A tryptophan in a loop, with a phenylalanine on a nearby strand, gives this site an aromatic patch in an otherwise largely polar surface. The target is an HNH endonuclease signature motif containing protein from Bacteroides, possibly just one domain of it, and the binder is a 123-residue nanobody. Every structure and every effect on binding described here is computed, not measured.

Target sequence: MKVDIDIYTEVKDCTYKDELYSVRDNGAVFRHAKDGHKPRKLDEQWLFGTKNEKTGYMTIGGHRVHIIVATAFHGSHDSKRDIVDHIDTNRCNNRPENLRWLTRLENALNNPATRKKNRIPMWR

Starting nanobody: QVQLQESGGGLVQAGSSLRLACAATGSIFILNVMGWYRQAPGKQRGMVAIISSQGVTGYADSVKGRFTISRDNAKNTVYLQMNSLKPEDTATYYCHAKLFVLLGGSLEVLYYWGQGTQVTVSS

The two are predicted to dock like this:
């Protein structure tokens, strides 16, 4: 199902890595330009980002969109919960209700490959 | 329609403070982002500070810790408190605003600029 970038109900703002973003609850981000004369190619427009084909994550200017969305809608991470997880495992679904902050341990236990490893007996 | 009016500029000595204000008139909506840009002679216009309607701020590295941006959403007014001014802060300071709108079923960004106010910092 294709998500319409213009269908949303809430916009929140955040700063992430010294960039100001406006963020829609459909997973779209708007990076505000710092140069009033010559904005960057991806500035000043609503985007879902570009899919990184190796990781499956959506990115904008080298930054992961799901982290930007989680920062805007769920606040900044604390020192223990610094991983953003896709609840439905779809790395392109960056709606805030599909995102949560996890610890590194919680993330490892939730990973299907890691769950298979953890089920293998250690006594052999 | 929407007009931005700056005030508070002037000539001051290094180490002094100034407070800029910019009032937006002609909008029934709270402007989504307001801010200040500056341009010195022979240089390109660059961001100084921006603030969203939710109070999220961004600053240029050259002004962090010295300048503070704030806004009053009810008045569509943005302020820039400039402390510890340096000669390199000399520039025309422009108020800027963005408004996200639906126009004919398409989402657009409308951009507004003030006419500028001069800040001159002498050594």
């Amino acid at each position: 199902m294709k998500v319409d970038i213009d269908i949303y109900t809430e916009v929140k703002d955040c700063t992430y890595k010294d960039e100001l973003y406006s963020v829609r609850d459909n997973g779209a981000v708007f990076r505000h330009a710092k140069d009033g004369h010559k904005p960057r190619k991806l500035d000043e427009q609503w985007l879902f980002g570009t899919k990184n084909e190796k990781t499956g994550y959506m990115t904008i200017g080298g930054h992961r969109v799901h982290i930007i969305v989680a920062t805007a809608f769920h606040g900044s991470h604390d020192s223990k919960r610094d991983i953003v997880d896709h609840i439905d495992t779809n790395r392109c679904n960056n709606r805030p209700e599909n995102l949560r902050w996890l610890t590194r341990l919680e993330n490892a236990l939730n990973n299907p490959a890691t769950r298979k490893k953890n089920r293998i007996p250690m006594w052999r | 329609q929407v007009q931005l009016q700056e005030s508070g500029g002037g000539l001051v000595q290094a180490g002094s403070s100034l407070r800029l204000a910019c009032a937006a008139t002609g909008s029934i909506f709270i402007l989504n982002v307001m801010g200040w840009y500056r341009q010195a002679p022979g240089k390109q216009r660059g961001m100084v500070a921006i603030i969203s309607s939710q109070g999220v701020t961004g600053y240029a590295d050259s002004v962090k810790g010295r300048f503070t941006i704030s806004r009053d959403n009810a008045k569509n007014t943005v302020y820039l408190q400039m402390n510890s001014l340096k000669p390199e802060d000399t520039a025309t300071y422009y108020c800027h605003a963005k408004l996200f709108v639906l126009l004919g079923g398409s989402l657009e960004v409308l951009y507004y600029w003030g006419q500028g106010t001069q800040v001159t910092v002498s050594s």

Numbering runs sequentially along each chain, without an antibody scheme. At the start, the nanobody's CDR2 lies against the target's Val11 to Thr15 and Leu20. CDR3 covers the aromatic pair, Phe30 and Trp46, and reaches Asp6, Tyr8, Arg24 and Glu44. The framework meets the target's Ala33 to His37.

## Step 1: L107Q

L107Q, in CDR3, is predicted to be helpful. Leucine rests against the target's Asp6, Tyr8 and Arg24, a polar setting for a hydrocarbon. Glutamine hydrogen-bonds to Arg24, leans on Trp46 and bonds to Asp6 through its own backbone, although the binder's Tyr111 loses its packing against the target's Glu44. The amide probably suits these surroundings better, and Gln107 is carried forward.

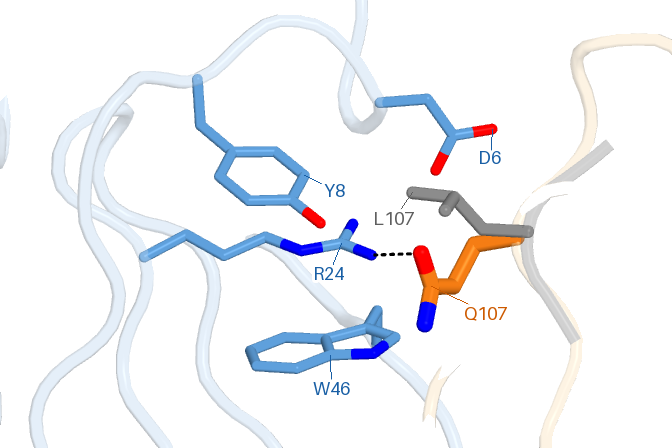
L107Q with the target's Asp6, Tyr8, Arg24 and Trp46, showing the old side chain in gray, the new one in orange and target residues in blue. Dashes in these pictures mark polar contacts in a single prediction; the description keeps to bonds found in a majority of the models.

## Step 2: V109T

V109T ranks about level with the best design so far. Valine at this CDR3 position sits against the target's Phe30, whereas threonine, similar in shape but more polar, only grazes Phe30 and Trp46. The binder's Gln107 meanwhile trades its contact with Trp46 for a hydrogen bond to the target's Tyr8. The valine's packing seems to count for little, but with no gain, Val109 stays.

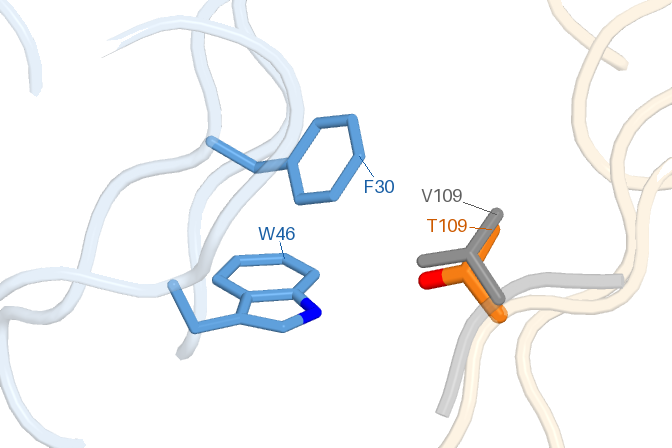
V109T beside the target's Phe30 and Trp46.

## Step 3: I50E

I50E is predicted to destabilize the complex severely. Ile50, in CDR2, makes a hydrophobic contact with the target's Leu20, and with glutamate the nanobody cannot be placed reliably at all. A carboxylate against a leucine would probably give up water without finding a partner. The mutation is dropped.

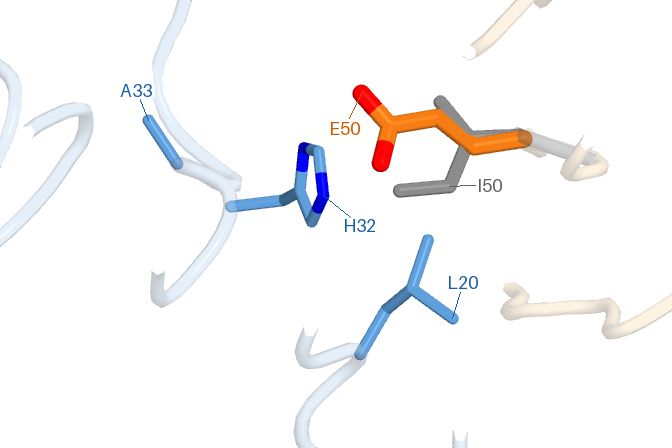
I50E, laid onto the earlier design's pose, with the target's Leu20, His32 and Ala33.

## Step 4: F100N

With F100N, the design ranks far lower. Phe100, in CDR3, fits against the target's Ser22, Phe30 and Trp46, while the asparagine variant yields no trustworthy binding mode. A small polar amide presumably cannot replace a broad nonpolar ring on this patch, so Phe100 remains.

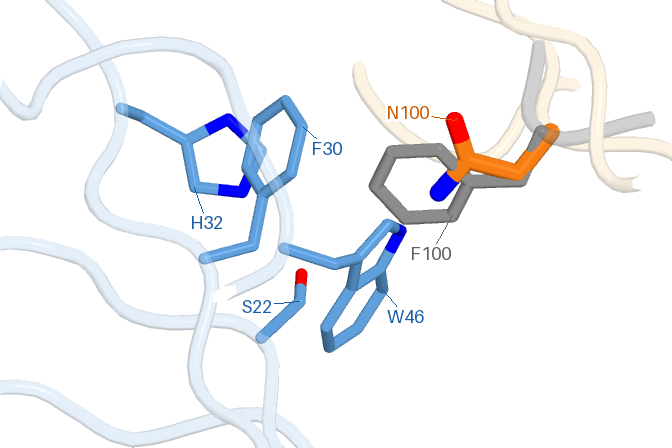
F100N, superposed on the earlier design's pose, with the target's Ser22, Phe30, His32 and Trp46.

## Step 5: Q107Y

Q107Y is predicted to be harmless, though no improvement. Glutamine's hydrogen bonds to the target's Asp6 and Arg24 and its contact with Trp46 give way to a ring lying against Asp6 and Tyr8. Those bonds are apparently replaceable, with a larger, partly polar side chain doing as well through packing. Gln107 is kept.

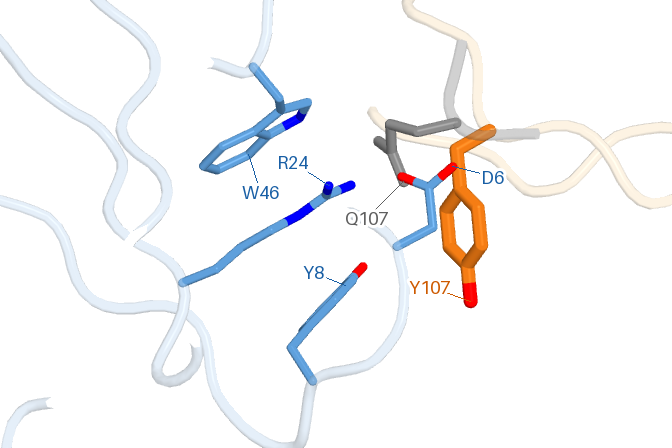
Q107Y among the target's Asp6, Tyr8, Arg24 and Trp46.

## Step 6: G58N

G58N is computed to be favorable. Glycine at this CDR2 position makes no lasting contact, but asparagine reaches the target's Asp18 and hydrogen-bonds to both its backbone and its side chain. The binder's Asp61 also comes close to Asp18, a meeting of like charges that the new bonds seem to outweigh. Asn58 joins Gln107 in the best design so far.

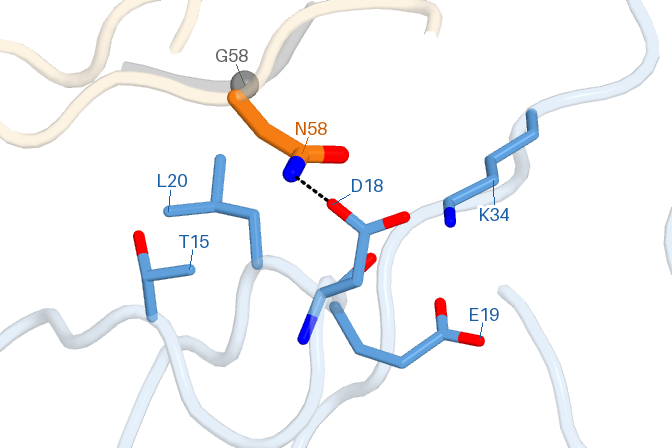
G58N with the target's Thr15, Asp18, Glu19, Leu20 and Lys34.

## Step 7: F100Y

F100Y ranks lower. Tyrosine hydrogen-bonds to the target's Ser22 and His32 and still meets Trp46, but it gives up phenylalanine's packing against Ser22 and Phe30. The binder's Gln107 also moves from Trp46 toward Asp6 and Tyr8. Accommodating the hydroxyl may unseat the ring, at a cost the new bonds do not repay. Phe100 stays.

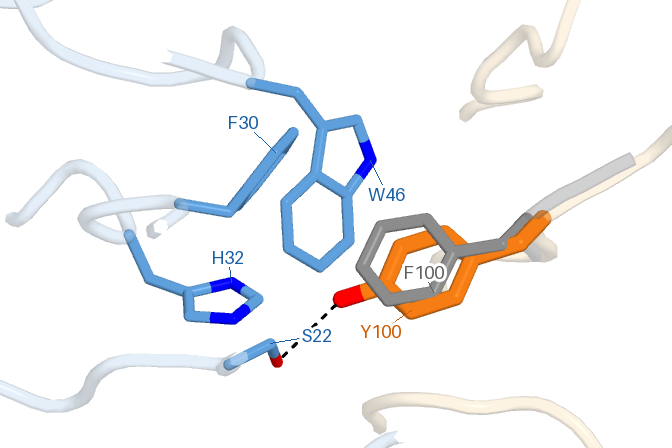
F100Y against the target's Ser22, Phe30, His32 and Trp46.

## Step 8: V56L/N58S/Q107L/V109T

Together, V56L/N58S/Q107L/V109T are predicted to be very harmful. In CDR2, Leu56 keeps the target's Asp13 and Cys14 but loses valine's contacts with Thr15 and Leu20, and Ser58 merely brushes Asp18, Leu20 and Lys34, without asparagine's hydrogen bonds. In CDR3, Leu107 lies against Tyr8, Arg24 and Trp46 with no bond to Arg24, and Thr109 hardly reaches the aromatic pair.

The binder's Gln54 also lets go of the target's Val11 and Lys12, and its Thr57 releases Thr15. A loosened CDR2 is a plausible cause, but no single mutation can be blamed, and none is kept.

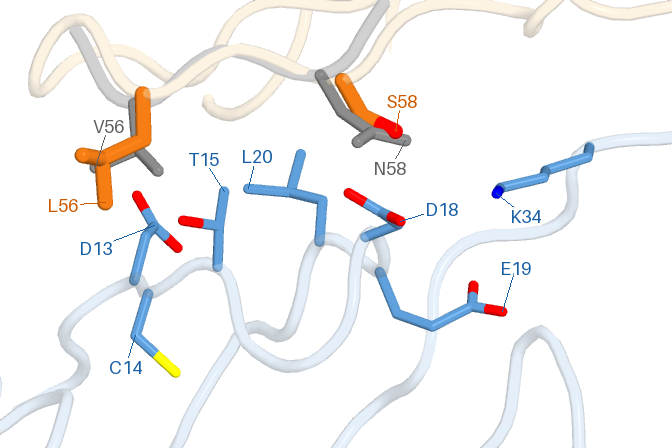
V56L and N58S with the target's Asp13 to Thr15, Asp18 to Leu20, and Lys34.

## Step 9: I50L

I50L leaves the ranking essentially unchanged. Leucine meets the target's Leu20 as isoleucine does, while the binder's Asn58 and Lys98 pick up packing against the target's Leu20 and His32, respectively. Hydrophobic character seems to matter more here than branching. Ile50 is retained.

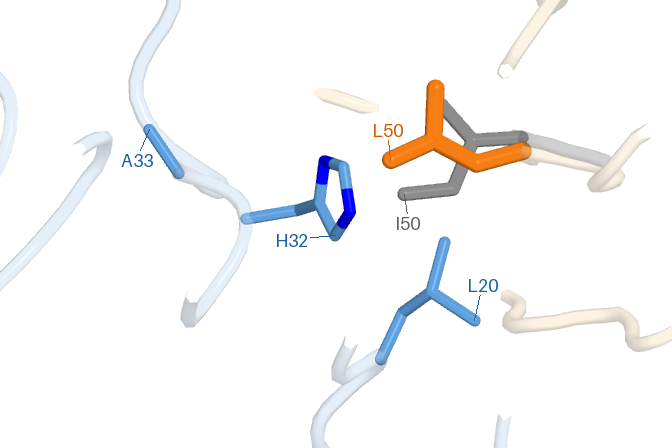
I50L near the target's Leu20, His32 and Ala33.

## Step 10: V33F/Q54L/F100L/Y111F

The combination V33F/Q54L/F100L/Y111F is computed to be strongly unfavorable. It gives no dependable pose, so only the old contacts can be read. The binder's Val33, in CDR1, touches the target's His32, where a phenylalanine might crowd. Q54L removes the amide that bonds to the target backbone at Val11 and Asp13, F100L takes the ring off the aromatic patch, and Y111F deletes the hydroxyl that bonds to Glu44. Any of these could contribute, and all are discarded.

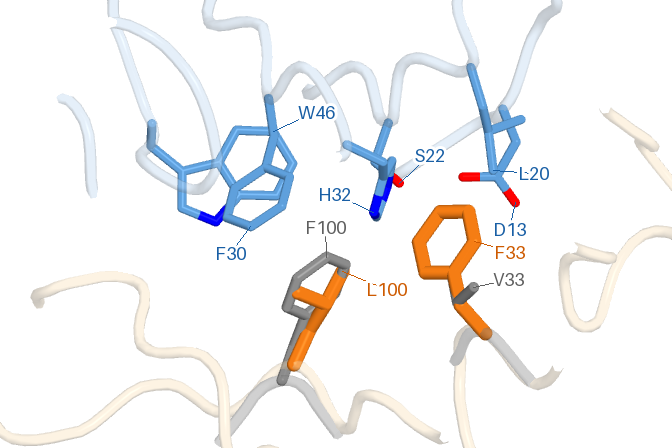
F100L and V33F, laid onto the earlier design's pose, with the target's Asp13, Leu20, Ser22, Phe30, His32 and Trp46.

## Step 11: V109T

V109T, now in a design carrying Asn58, is computed to be neutral. Valine's packing against the target's Phe30 again fades to a glancing touch, which supports the idea that this contact is peripheral. The best design so far keeps Val109.

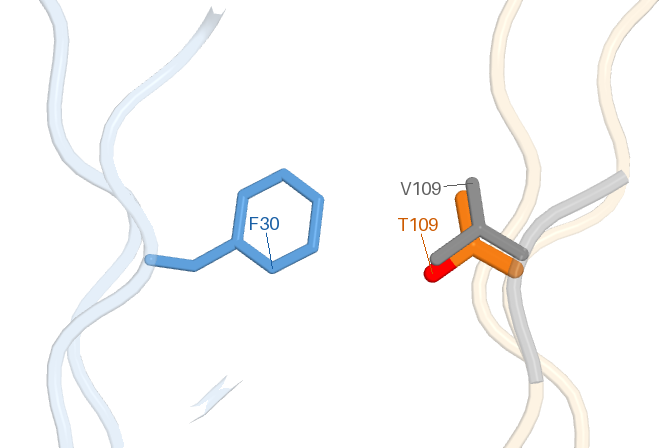
V109T next to the target's Phe30.

## Step 12: S52T/N58L/V101A/V109T

S52T/N58L/V101A/V109T is predicted to stabilize the complex. In CDR2, Thr52 preserves serine's hydrogen bond to the target's Asp13 and adds contact with Leu20. Leu58 exchanges asparagine's bonds to Asp18 for packing along Asp18, Glu19 and Leu20. In CDR3, position 101 has no persistent contact before or after, and Thr109 only skims Phe30.

Elsewhere, the binder's Asp61 no longer approaches Asp18, and Gln107 settles against Asp6 and Tyr8, while Val33 loses the target's His32 and Thr57 its bond to Thr15. Fuller coverage of Leu20 and less charge repulsion could explain the gain, though the credit cannot be divided. The whole set is carried forward.

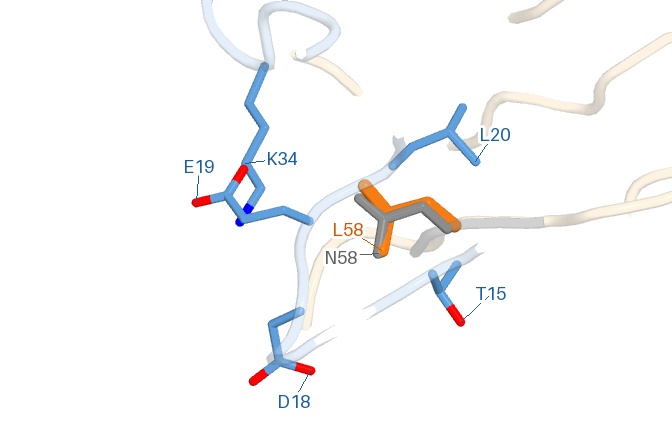
N58L with the target's Thr15, Asp18, Glu19, Leu20 and Lys34.

## Step 13: T52S/L58G/Q107L/T109V

T52S/L58G/Q107L/T109V ranks far below the best design so far. Ser52 still bonds to the target's Asp13 but leaves Leu20, and Gly58 abandons Asp18 to Leu20 altogether. Leu107 loses glutamine's bonds to Tyr8 and Arg24, making only faint contact with Asp6 and Arg24. Val109 regains Phe30, and the binder's Val33 and Thr57 recover their old contacts, evidently without compensating.

This variant is the starting nanobody plus V101A, so the alanine is unlikely to account for the progress alone. The reversions are not kept.

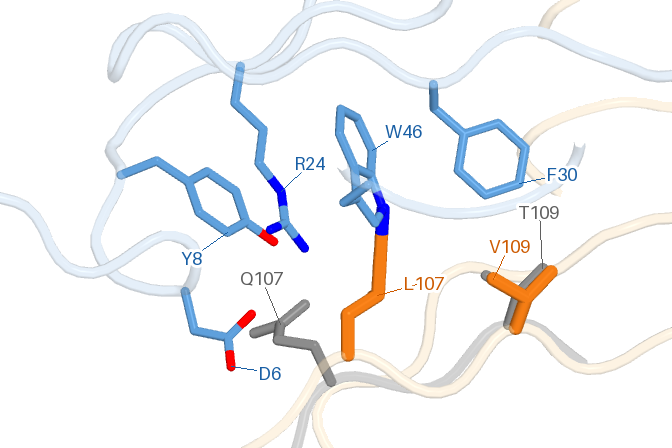
Q107L and T109V with the target's Asp6, Tyr8, Arg24, Phe30 and Trp46.

## Step 14: I50V

I50V is predicted to be harmless. Valine is a carbon shorter than isoleucine and scarcely reaches the target's Leu20, which the binder's Thr52, Val56 and Leu58 also cover. Position 50 seems to tolerate a smaller hydrophobic group much better than a charge. With nothing gained, Ile50 stays.

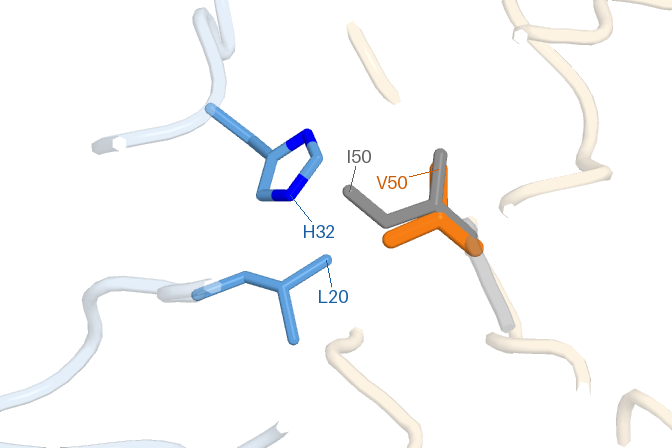
I50V beside the target's Leu20 and His32.

## Step 15: L58V

L58V is computed to be unfavorable. Valine holds on to the target's Leu20 but loses leucine's contacts with Asp18 and Glu19. The framework's Tyr37, Arg45 and Met47 also lose their hydrogen bonds to the target backbone at Ala33, Gly36 and Lys34, respectively. Reach appears to matter at position 58, although the local contacts do not explain the framework losses. Leu58 remains.

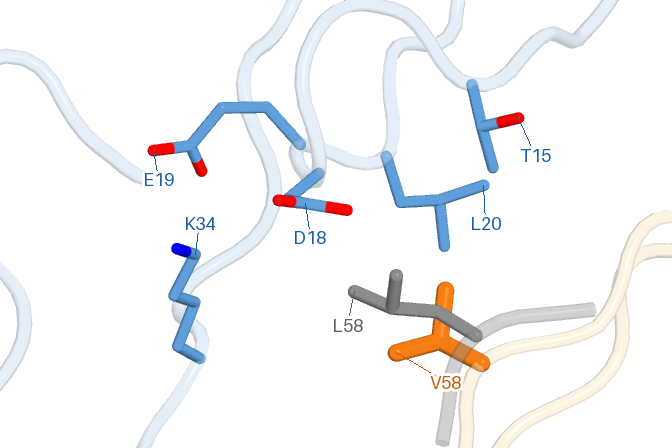
L58V with the target's Thr15, Asp18, Glu19, Leu20 and Lys34.

## Step 16: T52N

For T52N, the prediction is a large destabilization. Threonine bonds to the target's Asp13 and touches Leu20, whereas asparagine finds no stable partner and the nanobody shifts on the target. The binder's Gln54 loses its hold on Val11, Lys12 and Asp13 as well. Serine and threonine both present a hydroxyl close to the backbone, and the longer amide probably cannot match that geometry. Thr52 is kept.

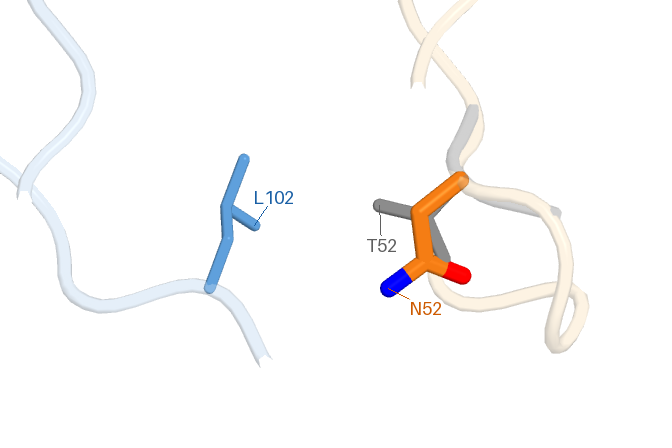
T52N, with the old binder laid onto the new pose and the target's Leu102 drawn.

## Step 17: V56I

V56I ranks about the same as the best design so far. Isoleucine covers the target's Asp13, Cys14 and Leu20 just as valine does, and its extra carbon appears to add nothing. Val56 stays.

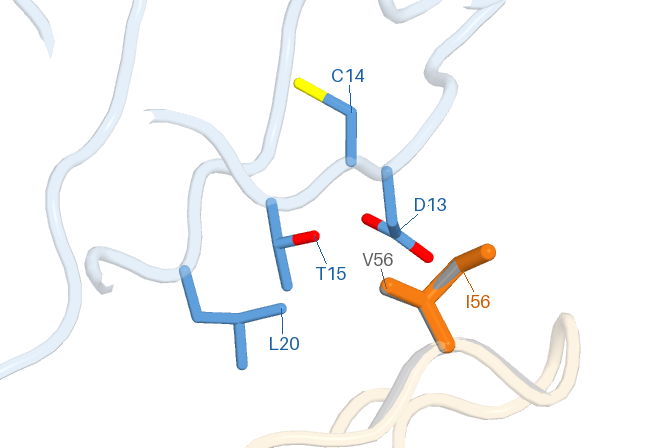
V56I against the target's Asp13, Cys14, Thr15 and Leu20.

## The final design

The best design overall comes from step 12 and carries S52T/G58L/V101A/L107Q/V109T. It ranks far higher than the start, and its interface is predicted with confidence.

Final nanobody: QVQLQESGGGLVQAGSSLRLACAATGSIFILNVMGWYRQAPGKQRGMVAIITSQGVTLYADSVKGRFTISRDNAKNTVYLQMNSLKPEDTATYYCHAKLFALLGGSQETLYYWGQGTQVTVSS

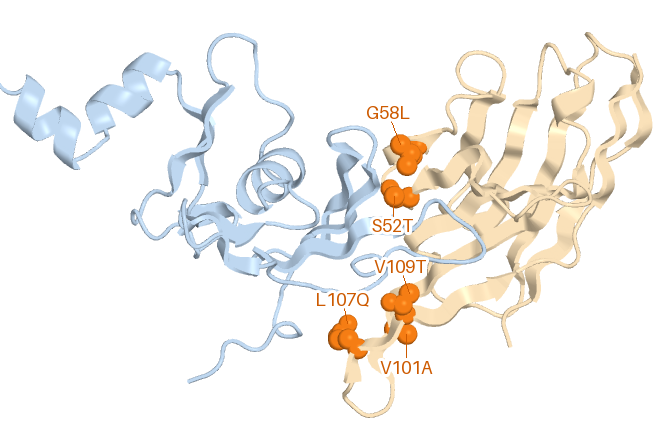
The whole final complex, with the target in pale blue, the binder in pale orange and the side chains that differ from the start as orange spheres.

## What this target wants

In CDR2, the predictions favor nonpolar coverage of the target's Leu20. That means isoleucine, leucine or valine at binder position 50, and valine or isoleucine at 56. Position 52 suits a short hydroxyl side chain that bonds to Asp13, with threonine also touching Leu20. Position 58 should reach Asp18, either by packing, as leucine does, or by hydrogen bonding, as asparagine does.

In CDR3, they favor phenylalanine at 100 against the target's Phe30 and Trp46, and glutamine or tyrosine at 107 near Asp6, Tyr8 and Arg24. Position 109 accepts valine or threonine.

The modelled interface also uses the binder's Gln54 against the target backbone at Val11 and Asp13, Lys64 against Asp18, Lys98 against His32 and Glu44, Tyr111 against Glu44, and the framework along Ala33 to His37. None of these binder residues is mutated alone, so their individual worth is unknown.

The predictions argue against glutamate at 50, asparagine at 52, glycine or valine at 58, and asparagine or tyrosine at 100, where even added hydrogen bonds do not appear to make up for lost aromatic packing.